# Reading a minibinder interface on KdsC

The surface in question is a helix and its neighbouring loops on KdsC, the 3-deoxy-D-manno-octulosonate 8-phosphate phosphatase of Pseudomonadota. It mixes charged side chains with leucines and prolines.

Target sequence: MSTNLHNRLSAIRLLLLDVDGVLTDGRLYFNNQGDEFKSFNTLDGQGIKALQRSGVRVGIITGRTSELVARRARDLGIGILVQGREDKWDALQEILLEHPYPLEQIAFMGDDWPDLTVMTRVGLALCVANAHAAVAERAHWQSEERGGEGAVRAACDLLMQAQGSYQAALAQYLPTPGAQ

Starting minibinder, 66 residues: SLFDQFTPQQREDFLAPSAAFLRKLYGYHRRAARDGEAAAAAYYLEKYDRLTRRYPENRRRLDEGD

Predicted complex (target, then binder):
Amino acid sequence: MSTNLHNRLSAIRLLLLDVDGVLTDGRLYFNNQGDEFKSFNTLDGQGIKALQRSGVRVGIITGRTSELVARRARDLGIGILVQGREDKWDALQEILLEHPYPLEQIAFMGDDWPDLTVMTRVGLALCVANAHAAVAERAHWQSEERGGEGAVRAACDLLMQAQGSYQAALAQYLPTPGAQ
Amino acid sequence: SLFDQFTPQQREDFLAPSAAFLRKLYGYHRRAARDGEAAAAAYYLEKYDRLTRRYPENRRRLDEGD
């Protein structure tokens, strides 16, 4: 990891996520009744919970509106949720008036062109393995994992590792070392 | 404080552009009211009022800029 990337990661106090193509695989699933389905990865859920317990807040900005996303956010304790906004930079400015952070403390993980309006302005731009090329060119870090396949988990782990909180978070799920 | 995580320069860089955004919110309120969209008009006005109280430095900018 480069020194510049490490410094950016260490500064982050707010991680903002796109949904479709980041928390999901980017596919839209419908039935003939007009119902929408989404598939979320449980590794991402565990990463988000661990990251939030370490003191980094997580939020969502998505261009689509879905009760499935609202439910997922509630289940994960995500208190910053903005839906129905393709104007993501304006949406972020609204978020910041409610939850003030300097831009240098904000990371955004995206996959497609609407995400660039935020990614080019925040302190850390992250993307998934299958992000559009224009997004990948402008990201500070790209996951090896595709959207919906643990990309957000990898970003959460990366942040915790850079901030020195990863081992303590993992230890909550391990036996006490050296106990005999 | 709201600005515990800011340097003085970061605070200034935050406050100055946020006044322009608050003017935009008030514009949305006025358009919704003109168009008879009562729920939207109330929503934008409530948001504007709450945020201008939260950032009193921006209140002075809004008064001077208008």

All structures and outcomes here come from computation, with no affinity ever measured. Each candidate edits the current lead, the best binder so far, and is compared with it. The first lead is the starting design, which has no reliable placement on KdsC.

## Candidate 1

Q: What do Q5I, in the binder's opening loop, and F21L, in its first helix, do?

A: The candidate is predicted to bind more weakly. Neither it nor the starting design docks convincingly, so contacts cannot say why.

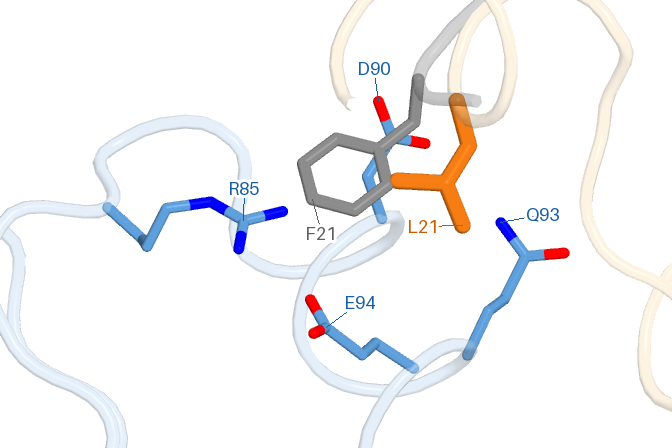
F21L near target Arg85, Asp90, Gln93 and Glu94, with the old binder overlaid on the new pose (old side chain gray, new orange, target blue). Dashes in these pictures mark polar contacts in a single prediction; a bond that most other predictions lack is treated as absent in the text.

## Candidate 2

Q: What about F6R in the opening loop and R54N in the second helix?

A: Weaker binding is predicted. One edit trades an aromatic ring for a charge and the other removes a charge, but the placement stays uncertain.

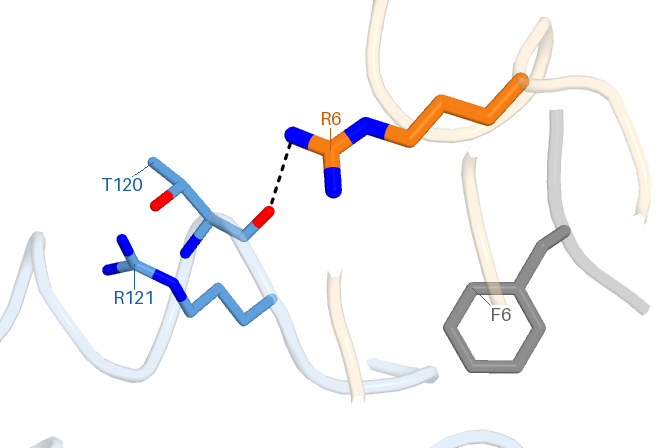
F6R near target Thr120 and Arg121, with the old binder overlaid on the new pose.

## Candidate 3

Q: How do K47R and R54K, both in the second helix, fare?

A: This pair is predicted to bind more weakly. Both positions stay positive, and there are no dependable contacts to interpret.

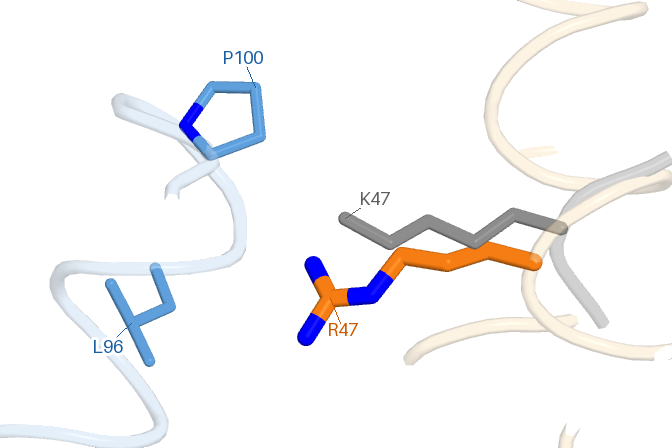
K47R near target Leu96 and Pro100, with the old binder overlaid on the new pose.

## Candidate 4

Q: What happens with L51F and R54M?

A: Predicted binding weakens. The second helix becomes more hydrophobic without finding a definite site.

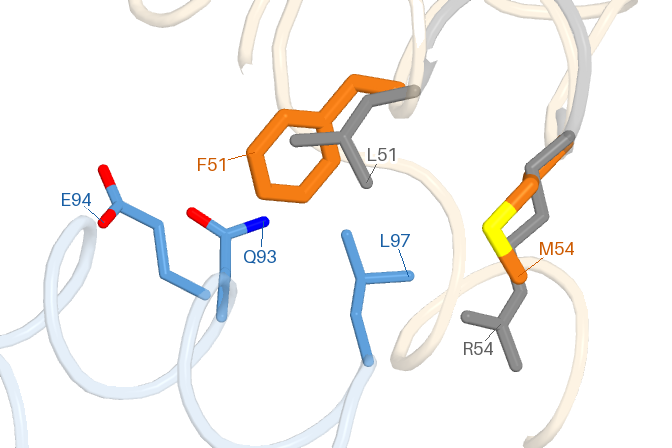
L51F and R54M near target Gln93, Glu94 and Leu97, with the old binder overlaid on the new pose.

## Candidate 5

Q: What comes of K24Q, in the first helix, with R54K?

A: It is expected to bind more weakly. Position 24 loses its charge, but the docking is too uncertain to explain the result. The starting design remains the current lead.

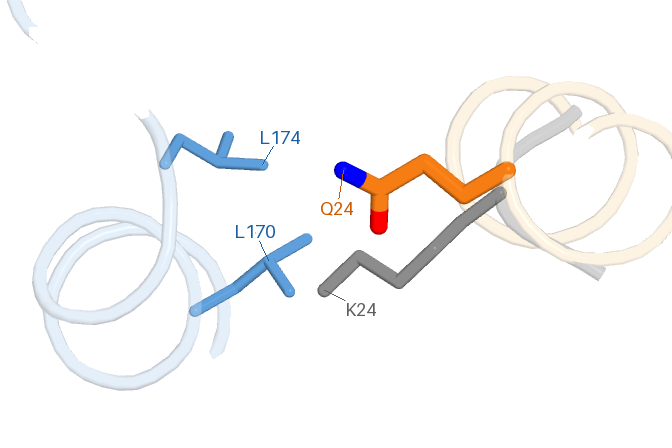
K24Q near target Leu170 and Leu174, with the old binder overlaid on the new pose.

## Candidate 6

Q: What do Q5R in the opening loop and P17S in the first helix do?

A: The candidate is predicted to bind far more tightly and becomes the current lead, carrying both edits forward. The binder now has a well-defined position. Its Arg5 lies against target Arg13 and Tyr101 and makes a backbone hydrogen bond to target Gln105, although the two arginines bring like charges close together.

Binder Ser17 only grazes target Gln93. Proline lacks the backbone NH used in helical hydrogen bonding, so removing it may steady the first helix. Neither edit can be credited alone.

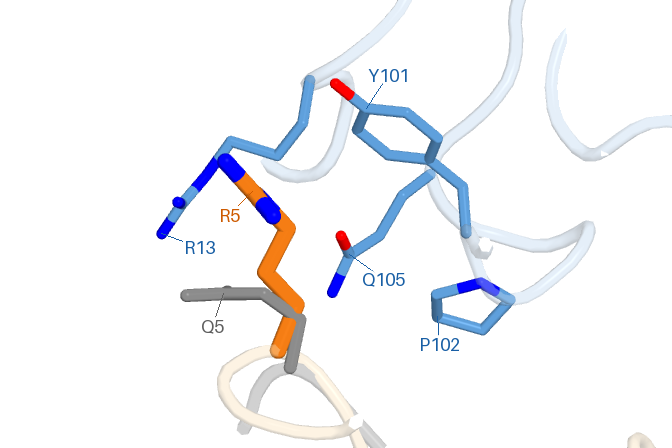
Q5R with target Arg13, Tyr101, Pro102 and Gln105.

## Candidate 7

Q: How does the binder respond to S17A with K47R?

A: Much weaker binding is predicted, and the placement becomes uncertain. In the current lead, Ser17 brushes target Gln93 and Lys47 forms a salt bridge with target Glu94. Alanine suits helices and arginine keeps the charge, so neither these contacts nor helix preference readily explains so large a drop.

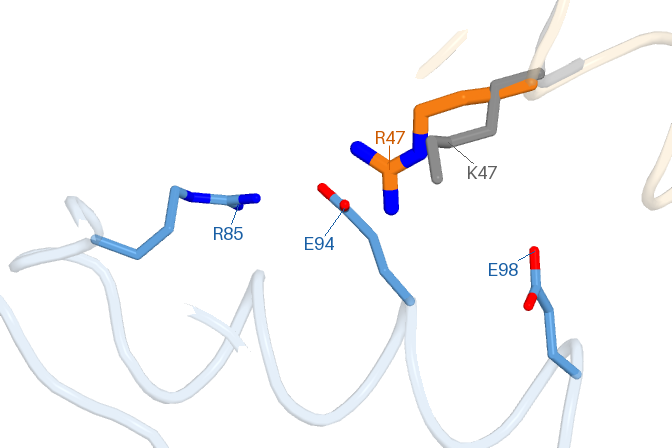
K47R near target Arg85, Glu94 and Glu98, with the candidate overlaid on the earlier pose.

## Candidate 8

Q: What do K47R and R54K do on this lead?

A: They are predicted to make it bind more weakly. Binder Arg47 keeps the salt bridge to target Glu94 but comes near the positive target Arg85. Binder Arg54 rested on target Glu98 and hydrogen-bonded to the backbone of target Leu97 and Glu98; Lys54 holds no lasting contact, perhaps because it is shorter and offers fewer hydrogen bonds. Docking survives K47R here, which suggests that S17A contributed to the previous loss.

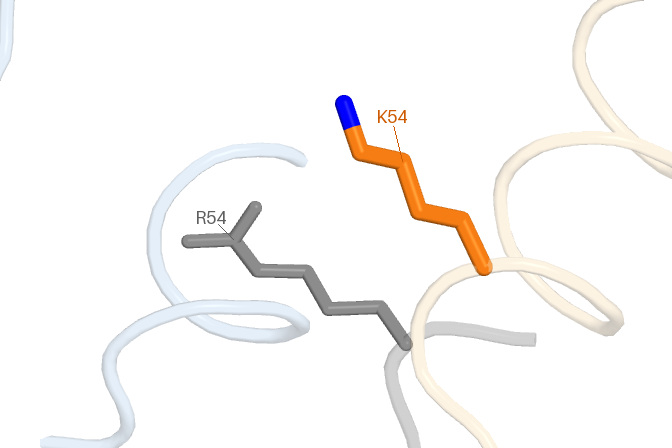
R54K, with the old binder overlaid on the new pose and no target residue near enough to draw.

## Candidate 9

Q: What follows from F21D and K47E?

A: Predicted binding falls sharply, leaving no trustworthy pose. Binder Phe21 had lain across target Asp90, Gln93, Glu94 and Leu97, while binder Lys47 paired with that same Glu94. Both edits would face an acidic helix with negative charge, so repulsion and lost packing are likely causes.

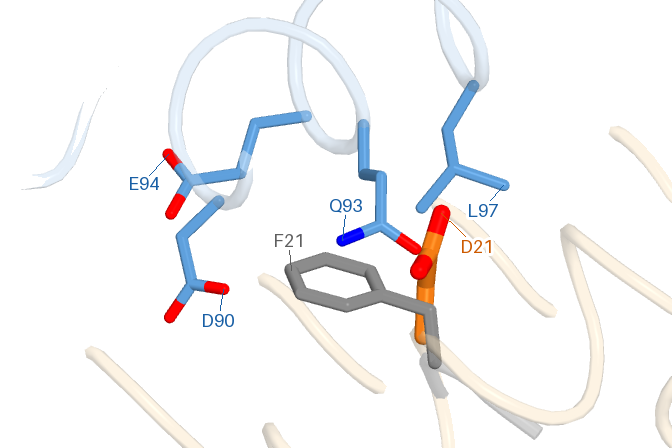
F21D near target Asp90, Gln93, Glu94 and Leu97, with the candidate overlaid on the earlier pose.

## Candidate 10

Q: How do the adjacent edits F21H and L22F fare?

A: The candidate is predicted to bind more weakly. Binder His21 hydrogen-bonds to target Gln93 and still touches target Leu97, but gives up the phenylalanine's contacts with target Asp90 and Glu94. Binder Phe22 meets target Leu97 as leucine did, and binder Tyr28 loses its hydrogen bond to target Asp90. The new polar contact apparently does not repay these losses.

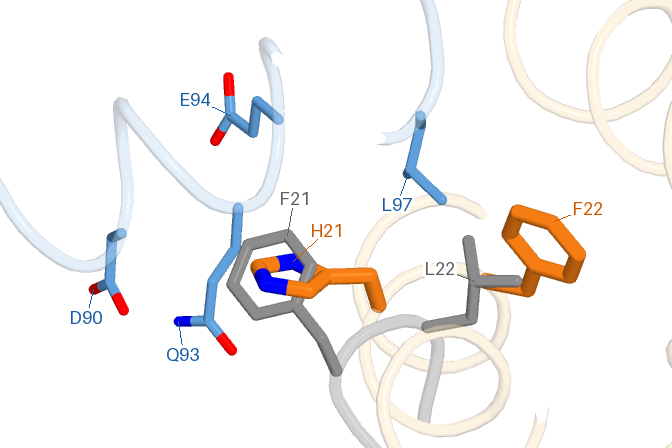
F21H and L22F with target Asp90, Gln93, Glu94 and Leu97.

## Candidate 11

Q: What if the opening loop takes R5E and F6I?

A: It is modelled as binding far more weakly, with no settled position. Binder Arg5 had touched target Arg13 and Tyr101, and binder Phe6 had covered target Pro100, Tyr101 and Pro102. Glutamate looks a natural partner for the target's arginine, but any attraction may be outweighed by losing a long side chain and a flat ring suited to proline surfaces.

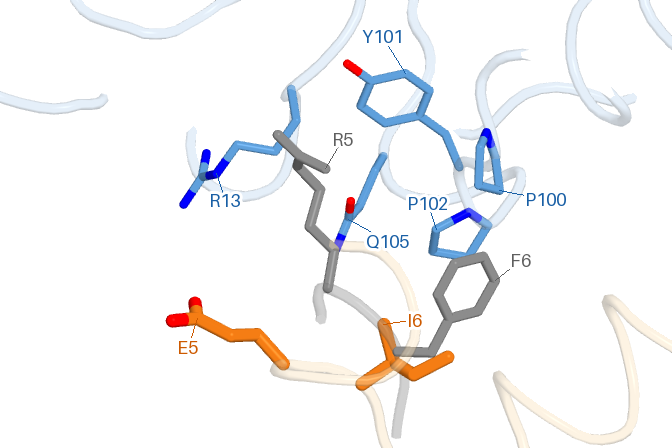
R5E and F6I with target Arg13, Pro100, Tyr101, Pro102 and Gln105.

## Candidate 12

Q: What about R5Q with D49E in the second helix?

A: Far weaker binding is expected, and the docking is again unresolved. Binder Asp49 had no persistent target contact and its replacement keeps the charge. Losing binder Arg5 is therefore the likelier cause, though the pair does not isolate it.

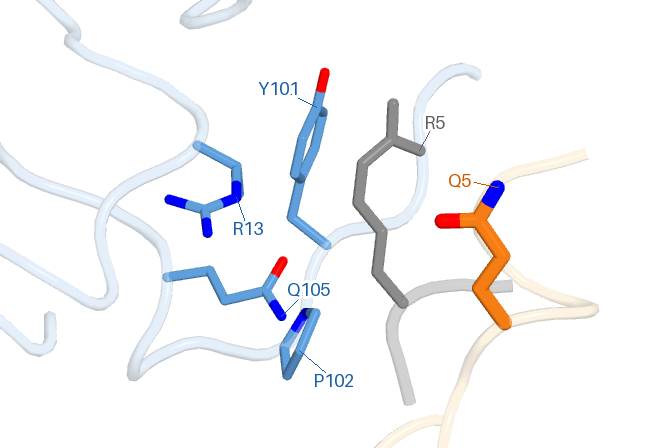
R5Q with target Arg13, Tyr101, Pro102 and Gln105.

## Candidate 13

Q: What does F21H do alongside R50K in the second helix?

A: The prediction is weaker binding. Binder His21 now touches only target Glu94, and Lys50 drops the salt bridge that arginine made to target Glu98. The hydrogen bond from binder Tyr28 to target Asp90 disappears again. In both His21 candidates, the smaller, more polar ring covers less of the target helix.

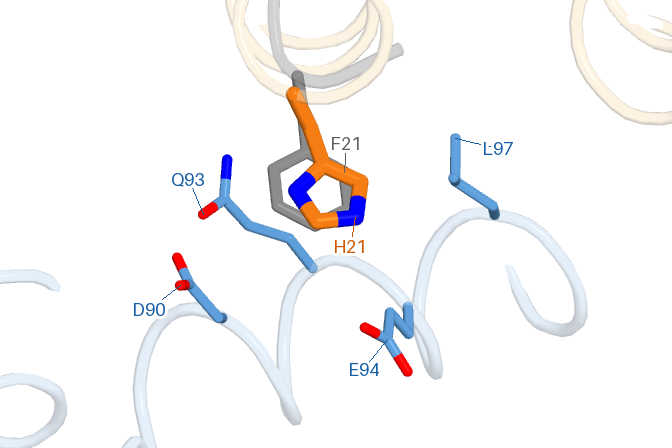
F21H with target Asp90, Gln93, Glu94 and Leu97.

## Candidate 14

Q: What happens with D13R and F14Y in the first helix?

A: This candidate is predicted to bind much more tightly, and both edits pass into the current lead. Binder Asp13 had no regular partner, whereas the new arginine forms a salt bridge with target Glu104. Binder Tyr14 keeps the ring's contacts with target Leu96 and Pro100 and adds a hydrogen bond to the Leu96 backbone, presumably through its hydroxyl.

Elsewhere, binder Gln10 and Leu51 gain contacts with target Glu104 and Glu94, respectively. Binder Arg54 and Tyr55 lose hydrogen bonds to the target backbone, and binder Lys47 nears target Arg85. Adding polar partners while keeping the aromatic packing plausibly outweighs those costs, but each edit's share is unknown.

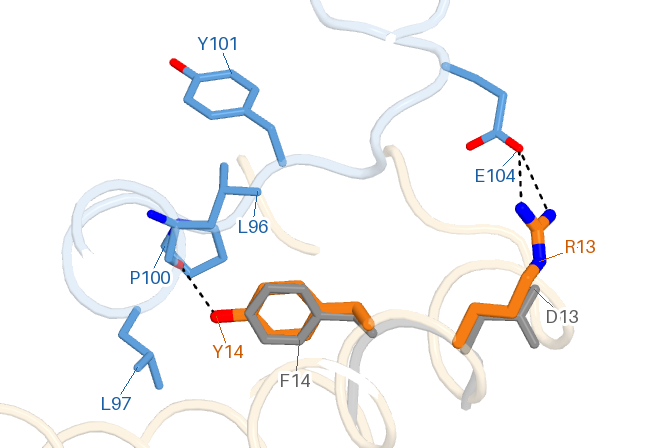
F14Y and D13R with target Leu96, Leu97, Pro100, Tyr101 and Glu104.

## Candidate 15

Q: How does S18A, in the first helix, fare with K47R?

A: Predicted binding is far weaker. Binder Ser18 sat against target Leu97, which Ala18 scarcely reaches. Binder Arg47, like the lysine, pairs with target Glu94 near target Arg85. Binder Gln10 and Arg54 also slip off target Glu104 and Leu97, respectively. The fit may have shifted, though these modest changes do not fully explain the size of the loss.

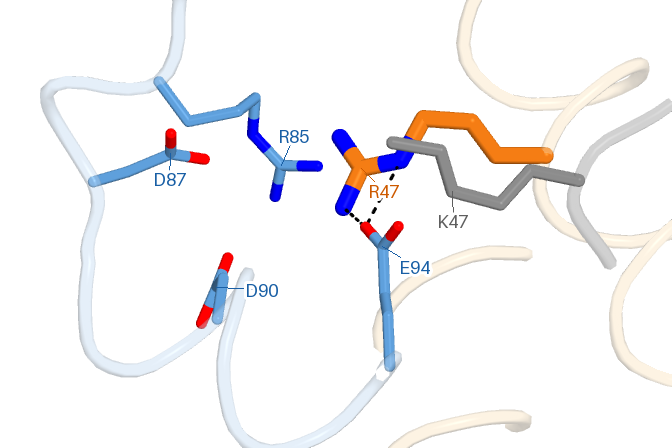
K47R with target Arg85, Asp87, Asp90 and Glu94.

## Candidate 16

Q: What comes of H29Y, in the first helix, with R54K?

A: The candidate is expected to bind more weakly. Binder position 29 makes no sustained contact either way. Binder Lys54 hydrogen-bonds to the backbone of target Glu98, but loses arginine's salt bridge to that residue and its packing there and on target Leu97. Binder Ser18 and Asn58 also let go of Leu97, making R54K the more probable cause.

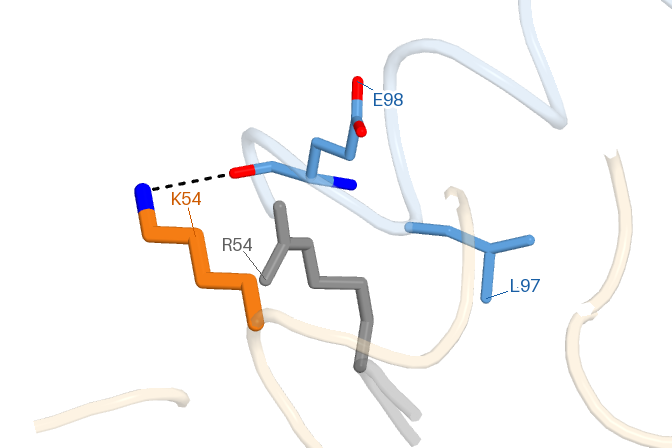
R54K with target Leu97 and Glu98.

## Candidate 17

Q: What do Y14M and K24R do?

A: They bring a large fall in predicted binding and leave the placement in doubt. Methionine has neither the ring nor the hydroxyl of binder Tyr14, which engaged target Leu96 and Pro100. Arginine could in principle keep binder Lys24's salt bridge to target Asp90, so Y14M is the stronger suspect.

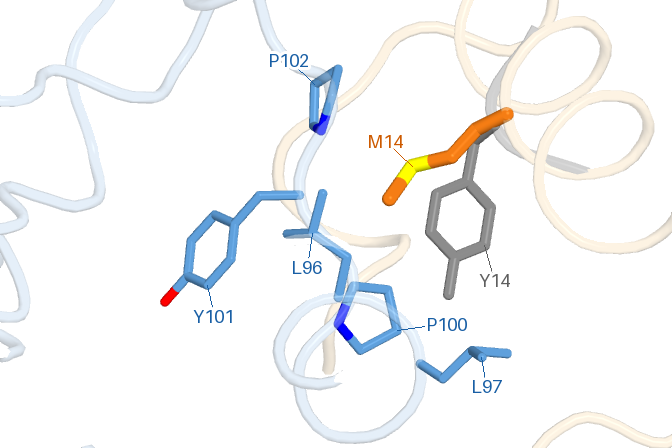
Y14M near target Leu96, Leu97, Pro100, Tyr101 and Pro102, with the candidate overlaid on the earlier pose.

## Candidate 18

Q: What follows from F21R and R54W?

A: The candidate is predicted to bind far more weakly and cannot be placed reliably. Arginine might complement the acids around binder position 21, but probably replaces phenylalanine's packing poorly. Tryptophan cannot make binder Arg54's salt bridge to target Glu98. Either edit, or both, could be responsible.

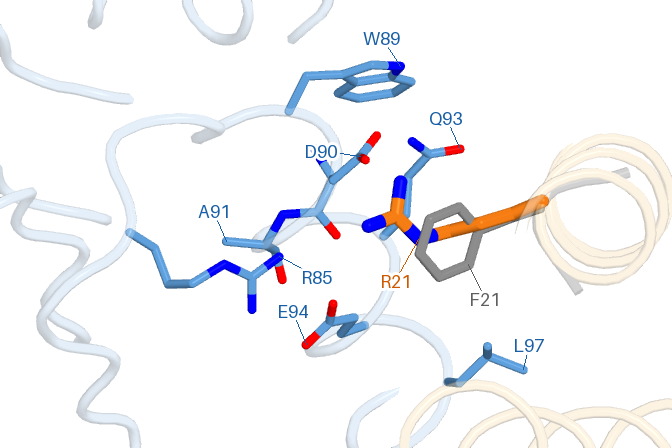
F21R near target Asp90, Gln93, Glu94, Leu97 and their neighbours, with the candidate overlaid on the earlier pose.

## The resulting design

Candidate 14 is the overall best. It carries Q5R, D13R, F14Y and P17S and is predicted to bind far more tightly than the start, with a confidently modelled interface.

Final sequence: SLFDRFTPQQRERYLASSAAFLRKLYGYHRRAARDGEAAAAAYYLEKYDRLTRRYPENRRRLDEGD

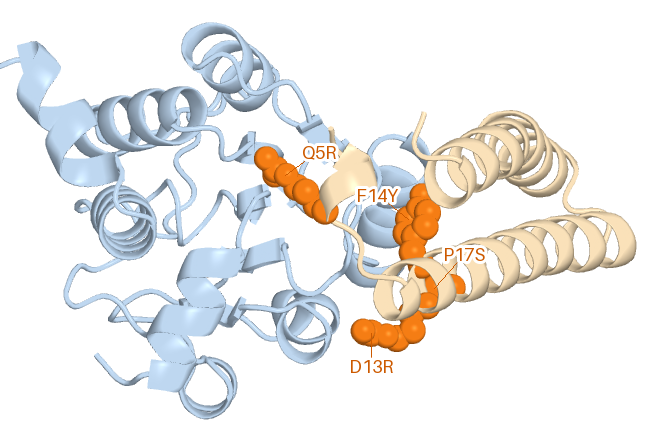
The whole final complex, with the target pale blue, the binder pale orange and side chains that differ from the start as orange spheres.

## What KdsC wants from a binder

The predictions favor a nonpolar centre edged with positive charge, although paired edits make each position's role an inference. Binder Phe21, Leu22, Leu51 and the small Ser18 gather around target Leu97. Binder Leu2, Phe3 and Phe6 cover the loop at target Pro100, while binder Tyr14 supplies both a ring and a hydrogen bond at target Leu96.

Around that centre, binder Arg13 pairs with target Glu104, binder Lys24 with target Asp90, binder Lys47 with target Glu94, and binder Arg50 and Arg54 with target Glu98. The predictions also favor keeping binder Arg5, despite its like-charged neighbour, and Ser17, despite its minimal contact.

They disfavor polar or charged replacements for binder Phe21, acids facing the target helix, loss of the rings at binder positions 6 and 14, and alanine at 17 or 18. Keeping the charge is no guarantee either: every candidate that exchanges lysine and arginine is predicted to bind more weakly.